How does a protein grip a surface where greasy side chains sit right beside a charged one? Covering methionine, leucine and phenylalanine usually pays, but a glutamate that loses its water needs hydrogen bonds in return. This mostly helical site on the KH-like domain of the GTPase Der, from Thermoanaerobacter pseudethanolicus, poses that problem to a 121-residue nanobody. All the structures and binding outcomes here are computed, and none has been measured.

The target: KRITTGLLNNVLNEAMLMFPPPADKGKPLKVYYTSQVGIKPPSFVVFVNEPELMHFSYLRFIENTLRQNFGFEGVPVVISTRKRG

The starting nanobody: QVQLQESGGGLVQPGGSLRLSCAASGFIVSNYIMSWVRQAPGEGREWVSVIGSIAPLSYYVDSVKGRFTIARDNVKNTLYLLMDSLKSDDTAVYYCAKGVSVDGRLLYDYWGQGTQVTVSS

Structure prediction before any mutation:
């Protein structure tokens, strides 16, 4: 199943608005956009300012959001983080 | 003029149920992120639940998961909080709040006056 880039990002942006990444000290994580790069299994790349700022718990939040919204319950979902630019 | 009016609170025994309502005027509820926030006596405000506008996903604070359900009725322009298996720790004034995005941050620009929920044996 392939999700349009517009719908994918509208849903994820609202989810991240409701639950932003943890902000301790230092540089905050910025998420620029997400692209679907595969179907079997569903595979996504999250483009960010600094991949080292992506906490495992927040990546799991993104993964769960995708599963709930796009019907991937019980399906392996692959998510990687990449620096933009 | 934007208004939010909560109702449905009251005194219930532990294990009981209540349905809170938040009647909205001056905006369409389904176009906005909407939240329930509660404040127990002598405590700060605690976020309880939120429902999204684009994808109607619902999120809950851990202490109420499986017991509370946030919902909306677009015909009545009303937000609900269905509360089951109530505990004494749920005693609080419950507010509904309208969300707005400002510079990529969720803020609440309008609040109701609140409705009291008291769980006591």
């Amino acid at each position: 199943k392939r999700i349009t880039t517009g719908l994918l990002n509208n849903v994820l942006n609202e989810a991240m608005l409701m639950f932003p990444p943890p902000a301790d000290k230092g540089k905050p994580l910025k998420v620029y956009y997400t692209s679907q790069v595969g179907i079997k299994p569903p595979s996504f790349v999250v483009f960010v300012n600094e991949p080292e700022l992506m906490h495992f718990s927040y990546l799991r939040f993104i993964e769960n959001t995708l599963r709930q919204n796009f019907g991937f319950e019980g399906v392996p979902v692959v998510i990687s983080t990449r620096k933009r630019g | 003029q934007v208004q939010l009016q909560e109702s449905g609170g009251g005194l219930v025994q532990p294990g009981g149920s209540l349905r809170l309502s938040c009647a909205a005027s001056g905006f369409i509820v389904s176009n906005y992120i909407m939240s329930w926030v509660r404040q127990a006596p002598g405590e700060g405000r605690e976020w309880v639940s939120v429902i999204g506008s684009i994808a109607p996903l619902s999120y809950y604070v851990d202490s109420v998961k499986g017991r509370f359900t946030i919902a909306r009725d677009n015909v009545k322009n009303t937000l609900y909080l269905l509360m089951d298996s109530l505990k004494s720790d749920d005693t609080a004034v419950y507010y509904c709040a309208k969300g707005v995005s400002v510079d990529g941050r969720l803020l609440y620009d309008y609040w109701g006056q609140g409705t009291q929920v008291t769980v006591s044996s």

Residues are numbered sequentially along each chain, not by an antibody scheme. At the start, the binder's CDR2 loop hydrogen-bonds to target Glu14 through Ser53, Ile54 and Ala55, while binder Ile33, Val50 and Tyr59 gather around target Met18. Each variant is compared with the reference, the best design so far, and its swaps are dropped unless it takes over that role.

With I33S+Y59L, predicted affinity falls steeply. In the reference, Ile33 of CDR1 lies against target Glu14, Leu17 and Met18, and Tyr59 of CDR2 against target Met18, Phe19 and Phe61. The variant cannot be placed reliably. Both swaps remove nonpolar surface, a plausible cause, though their effects cannot be separated.

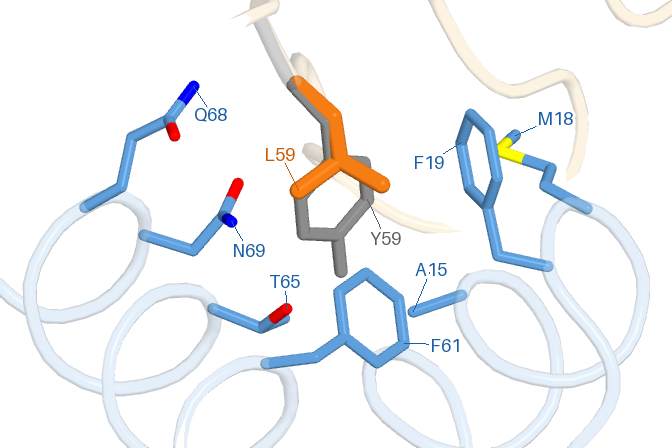
Y59L near target Met18, Phe19 and Phe61, with the old binder laid onto the new pose, the old side chain gray, the new one orange and target residues blue. Dashes in these pictures mark polar contacts in a single prediction; the text follows the consensus of the predictions, so the two can differ.

For G52R+Y59M, modelled binding goes down sharply. Binder Gly52, in CDR2, only grazes target Glu14 and Met18, and arginine may be too large for that spot. The aromatic ring at binder position 59 goes too, and no dependable pose emerges to show which matters more.

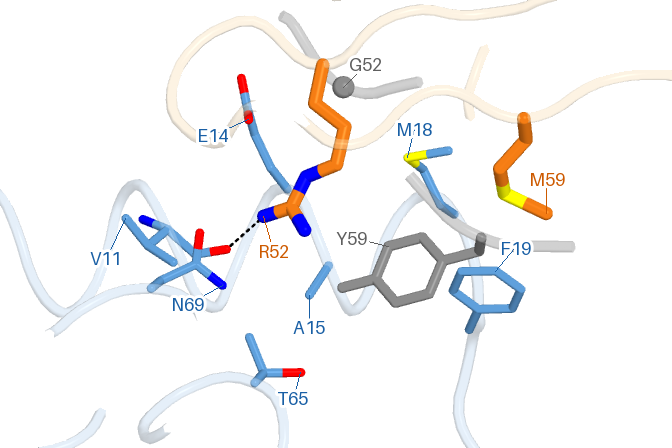
G52R+Y59M with target Glu14, Met18 and Phe19.

Against the reference, S53V+G104E+L106I has lower predicted affinity. Valine lacks the hydroxyl that binder Ser53 offers to target Glu14, while the two CDR3 swaps alter residues that merely brush target Leu17. The missing hydroxyl is a reasonable suspect, but the new pose is too uncertain to confirm it.

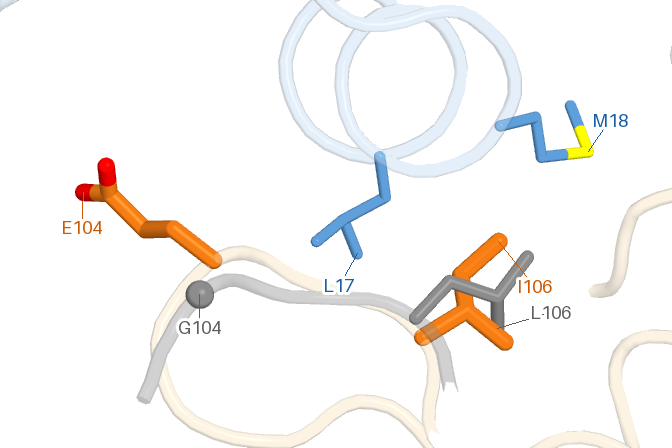
G104E+L106I beside target Leu17 and Met18.

The computed effect of R105K+L107G on binding is roughly nil. Lysine at CDR3 position 105 keeps arginine's positive charge and its faint contact with target Leu17. Binder position 107 has no lasting contact as either leucine or glycine. The starting design remains the reference.

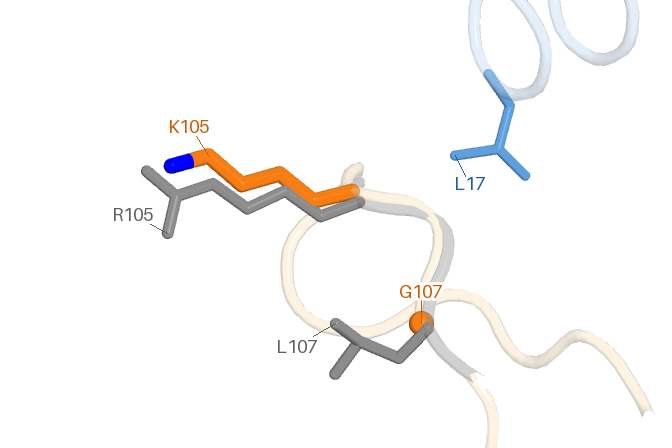
R105K+L107G with target Leu17.

In predicted binding, the P56I+R105K variant is improved, and it becomes the reference. Binder Pro56 has no steady partner, whereas Ile56 rests against target Asn69 and makes a backbone hydrogen bond to it. Next door, binder Leu57 leaves Asn69 for target Ala15, Met18 and Phe61, more natural company for a leucine. In exchange, binder Ala55 lets go of target Val11, and binder Tyr59 of target Met18. Lys105 still only skims the target, so freeing the CDR2 backbone from proline is the likelier explanation, though it is not tested alone.

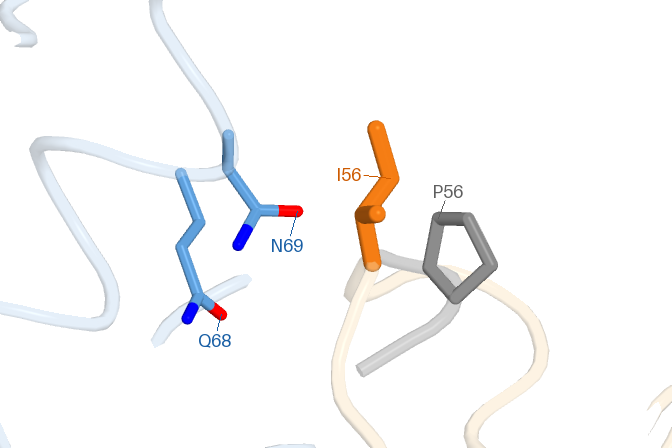
P56I near target Gln68 and Asn69, with the old binder laid onto the new pose.

Swap in A55L+L57V+Y59A and the nanobody is expected to bind more weakly. Leu55 adds contact with target Val11 and Ala15, but the shorter Val57 gives up target Ala15 and Phe61 while picking up Phe19. Ala59 still reaches target Phe19, and binder Ile56 stops packing against target Asn69. Extra bulk at one spot apparently fails to repay trimming farther along the loop.

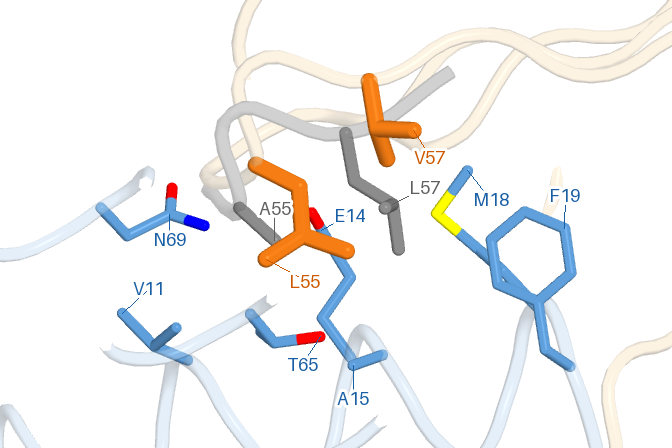
A55L+L57V among target Val11, Ala15, Met18 and Phe19.

Where G52F+I54K is made, computed affinity plunges. Phe52 presses on target Glu14, Ala15 and Met18, but the binder shifts its pose. Lys54 keeps none of isoleucine's contacts with target Asn10, Val11 and Glu14, and the backbone hydrogen bonds from binder positions 54, 55 and 56 disappear. New contacts from the binder's Leu57 and framework Trp47 seem poor compensation for an unseated loop.

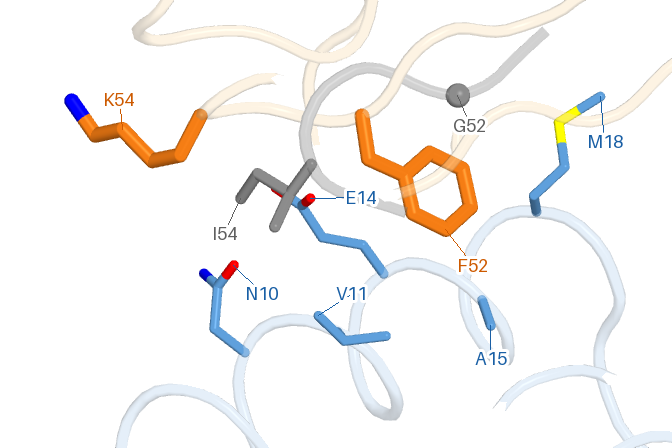
G52F+I54K with target Asn10, Val11, Glu14 and Met18.

With I33V+G52N, predicted binding goes far down. Valine shortens the binder side chain that spans target Glu14, Leu17 and Met18, while asparagine brings a polar amide to position 52, near that same methionine. Either could disturb the fit, and there is no trustworthy pose to decide between them.

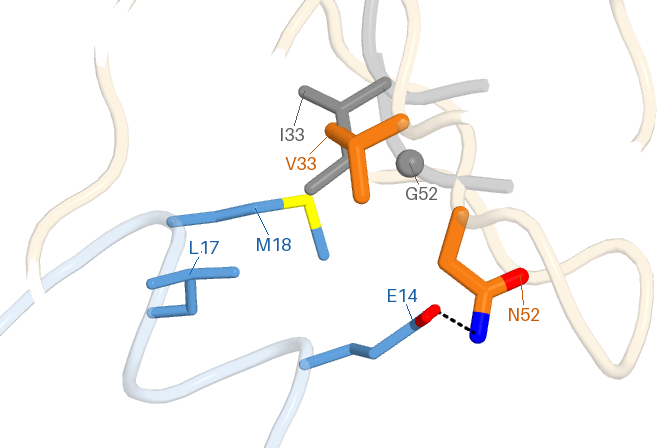
I33V+G52N beside target Glu14, Leu17 and Met18.

Variant I54Q+I56S has lower modelled affinity than the reference. Gln54 keeps the backbone bond to target Glu14 but loses target Val11. Ser56 loses both the packing and the hydrogen bond with target Asn69, and binder Leu57 slides from target Phe61 back toward Asn69. These polar replacements appear to loosen the loop's seating.

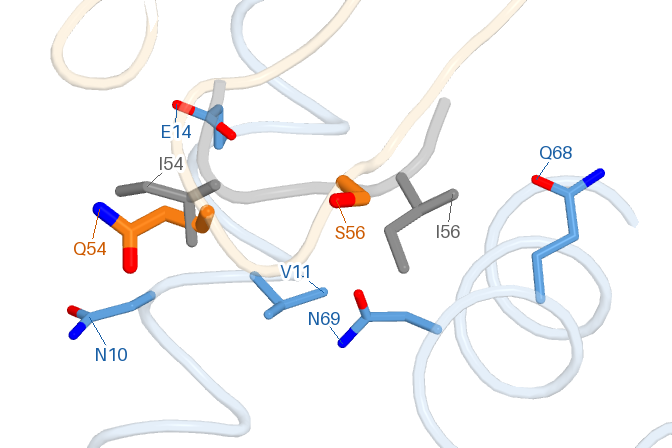
I54Q+I56S with target Val11, Glu14 and Asn69.

The predicted effect of S53K+I56Y is unfavorable. Both binder positions keep their backbone hydrogen bonds, but Lys53 lacks serine's side-chain bond to target Glu14, and Tyr56 does not settle against target Asn69 as isoleucine does. Binder Leu57 also loses target Phe61. Putting a positive charge near a glutamate does not guarantee a salt bridge.

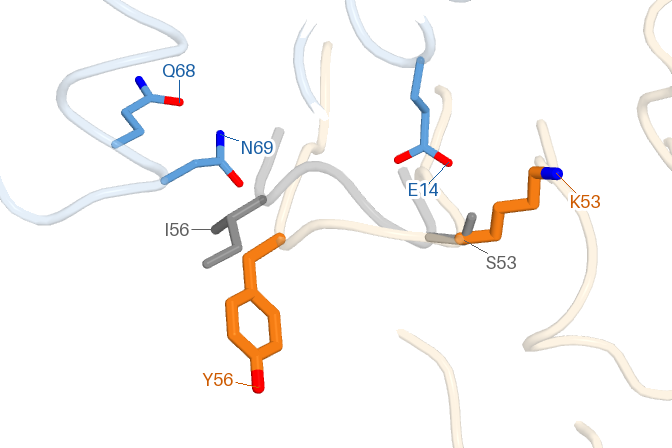
S53K+I56Y with target Glu14, Gln68 and Asn69.

Binding-wise, I56K+S101N+D103G is predicted to be improved, and all three swaps carry forward. Lys56 preserves the backbone bond and packing with target Asn69, presumably using its long hydrocarbon stem. In CDR3, Asn101 meets target Leu17 as serine did, and position 103 stays out of contact. Binder Leu57 adds target Phe19, while binder Val50 loses target Met18. The binder also becomes more positive, but the contacts alone do not clearly explain the gain.

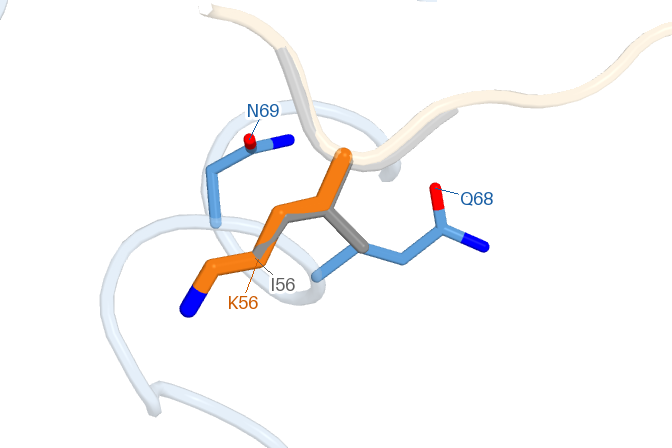
I56K beside target Gln68 and Asn69.

Bring in L57W+K105W and the result is a much weaker predicted binder. Trp57 retains target Met18, Phe19 and Phe61 but loses Ala15, and binder Ala55 stops packing against target Glu14. Trp105 hardly reaches target Leu17. The broad indole may fit poorly where leucine nestles, although these modest contact changes do not fully account for so large a drop.

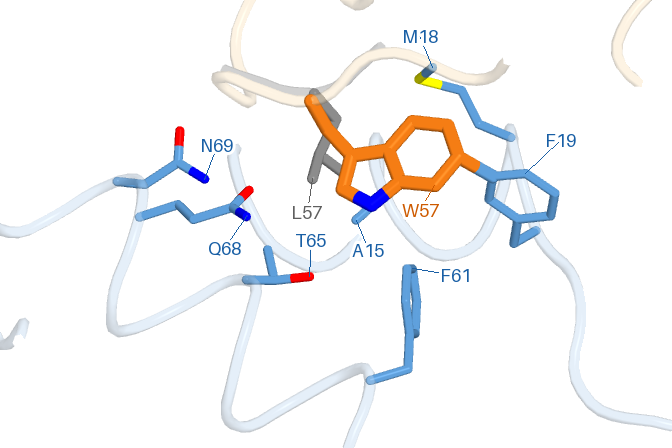
L57W among target Ala15, Met18, Phe19 and Phe61.

With S53H+K56T+G104F, modelled affinity declines. His53 keeps both kinds of hydrogen bond to target Glu14, Thr56 trades packing against target Asn69 for another hydrogen bond, and Phe104 remains peripheral. Binder Ala55 loses its packing with target Glu14, while binder Val50 regains target Met18. Added polar bonding may not replace close fit here.

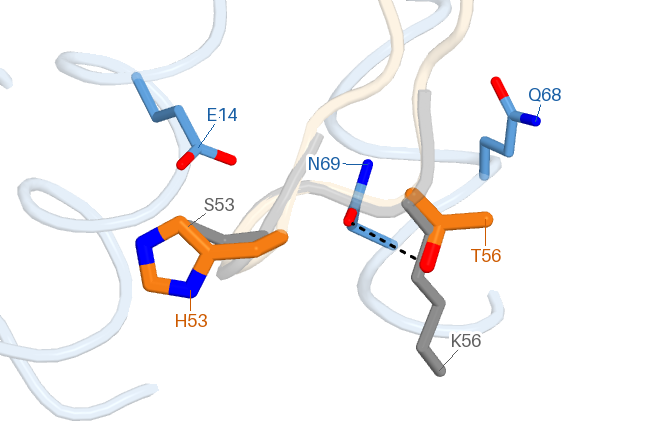
S53H+K56T with target Glu14, Gln68 and Asn69.

For G52A+S58T, predicted binding goes up, making this the new reference. Alanine's methyl group turns the glancing contact at binder position 52 into real packing against target Glu14 and Met18. Thr58 only brushes target Met18 and Phe19. Binder Val50 recovers target Met18, and binder Ala55 loses its packing with target Glu14. A small gap at position 52 would fit both this result and the poor showing of variants carrying arginine, phenylalanine or asparagine there, though each came with a second swap.

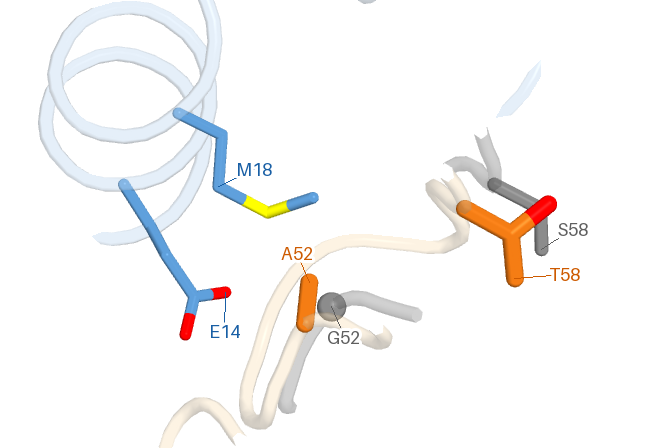
G52A+S58T with target Glu14 and Met18.

Relative to the reference, K56P+T58S has far lower computed affinity. Pro56 loses the backbone bond and nearly all contact with target Asn69, and Ser58 drifts out of touch. Binder Ala55 also loses its bond to target Glu14, and binder Leu57 its contact with target Phe19. Proline has no backbone NH and restricts the chain's shape, which could explain why its neighbors suffer.

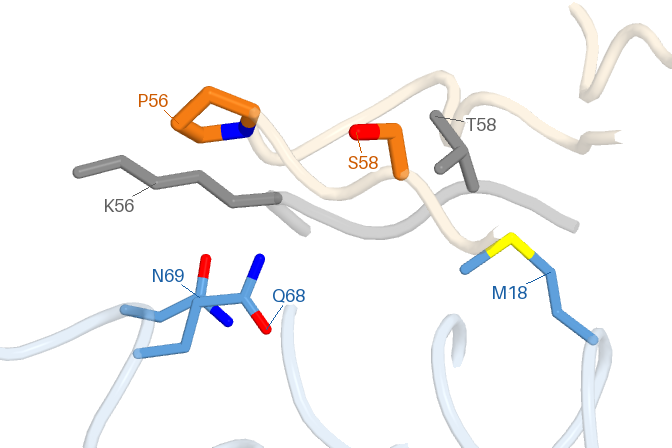
K56P+T58S near target Met18, Gln68 and Asn69.

The modelled effect of A55Y+L106Y is strongly unfavorable. In the reference, binder Ala55 bonds to target Glu14 through its backbone, and binder Leu106 by now lies against target Leu17 and Met18. Tyrosine could crowd either spot, but the variant finds no convincing placement to check.

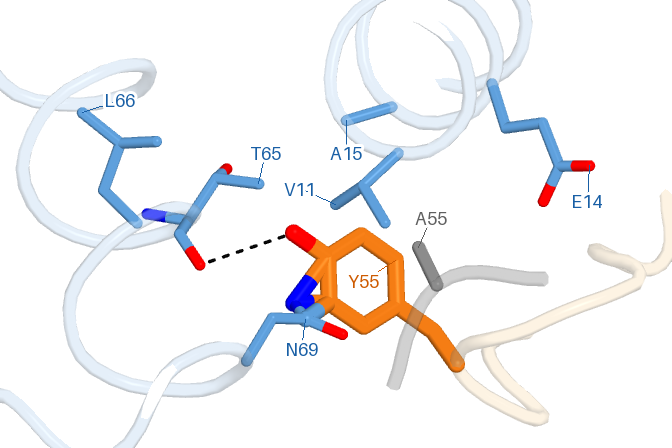
A55Y among target Val11, Glu14, Ala15 and Asn69.

In predicted binding, A52G+I54N+K56E is badly impaired. Gly52 gives up the methyl packing, Asn54 keeps only its backbone bond to target Glu14, and Glu56 all but leaves target Asn69. Binder Ala55 loses its bond to Glu14 as well. With so much of CDR2's grip gone at once, no single swap can be blamed.

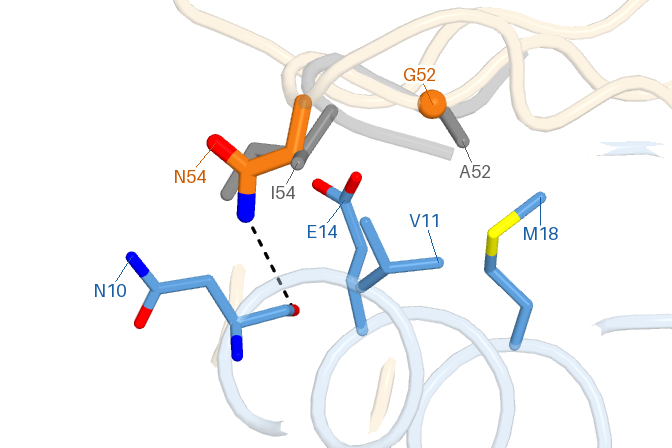
A52G+I54N with target Asn10, Val11, Glu14 and Met18.

Swap in K56L+N101W and the nanobody is expected to bind far more weakly. Leu56 keeps lysine's contacts with target Asn69, and Trp101 still meets target Leu17, but binder Leu106 loses its hold on that leucine. Crowding within CDR3 or the lost positive charge might contribute, though the contacts leave the size of the fall unexplained.

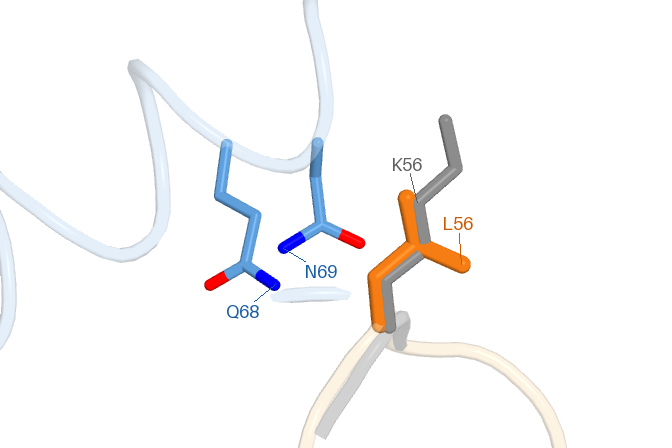
K56L beside target Gln68 and Asn69.

Where S53D+K105F is made, predicted affinity drops. Asp53 loses serine's hydrogen bonds to target Glu14, as one might expect of neighboring negative charges, while Phe105 stays at the margin. Binder Ala55 gains contacts, including a backbone bond to target Asn69, but binder Lys56 loses its own bond there and binder Ala52 comes off target Met18.

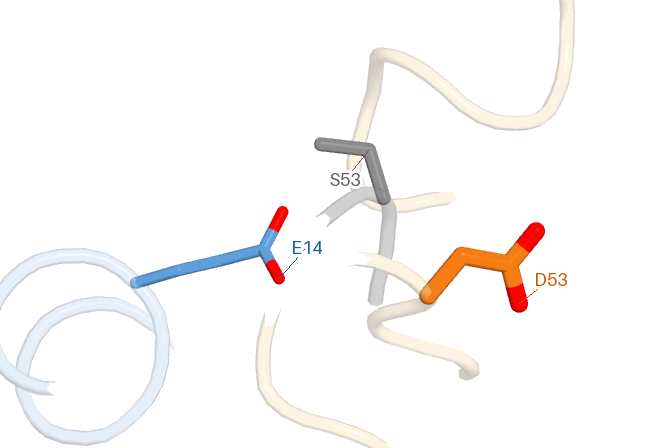
S53D beside target Glu14.

The best design overall is the reference established by G52A+S58T, which differs from the start by G52A+P56K+S58T+S101N+D103G+R105K. It is predicted to bind far better than the starting nanobody, with moderate confidence in the modelled interface.

Its sequence: QVQLQESGGGLVQPGGSLRLSCAASGFIVSNYIMSWVRQAPGEGREWVSVIASIAKLTYYVDSVKGRFTIARDNVKNTLYLLMDSLKSDDTAVYYCAKGVNVGGKLLYDYWGQGTQVTVSS

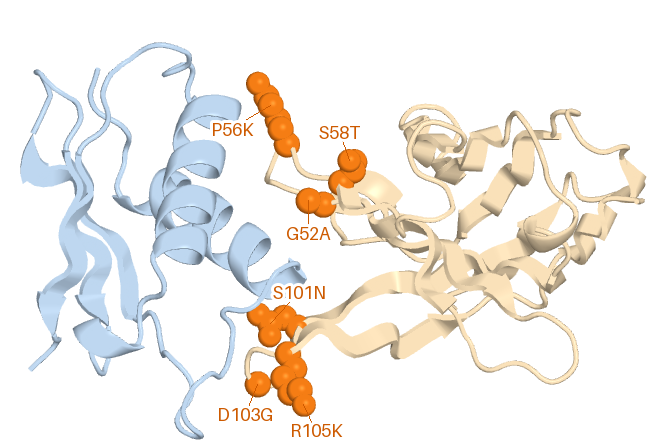
The whole final complex, with the target pale blue, the binder pale orange and side chains that differ from the start as orange spheres.

The predictions favor a binder whose CDR2 gives target Glu14 hydrogen bonds while covering the nonpolar surface around it. The backbone of binder positions 53 to 55 supplies those bonds, helped by a small hydroxyl side chain at 53. Around them, the favored residues are alanine at 52 and 55, isoleucine at 54 against target Asn10 and Val11, and leucine at 57 among target Ala15, Met18, Phe19 and Phe61. Binder position 56 does best with a backbone free to bond to target Asn69 and a side chain that lies against it, as lysine does. Binder Ile33, Val50, Asn101 and Leu106 complete the cover over target Leu17 and Met18, and binder Tyr59 meets target Phe19.

Because the swaps come in groups, the warnings are inferences. The predictions disfavor proline, serine or glutamate at binder position 56, charge at 53, polar replacements at 54, anything larger than alanine at 52, big aromatics at 55, 57 or 101, and smaller side chains at 33 or 59. They lean toward snug additions that leave the loop's hydrogen bonds in place.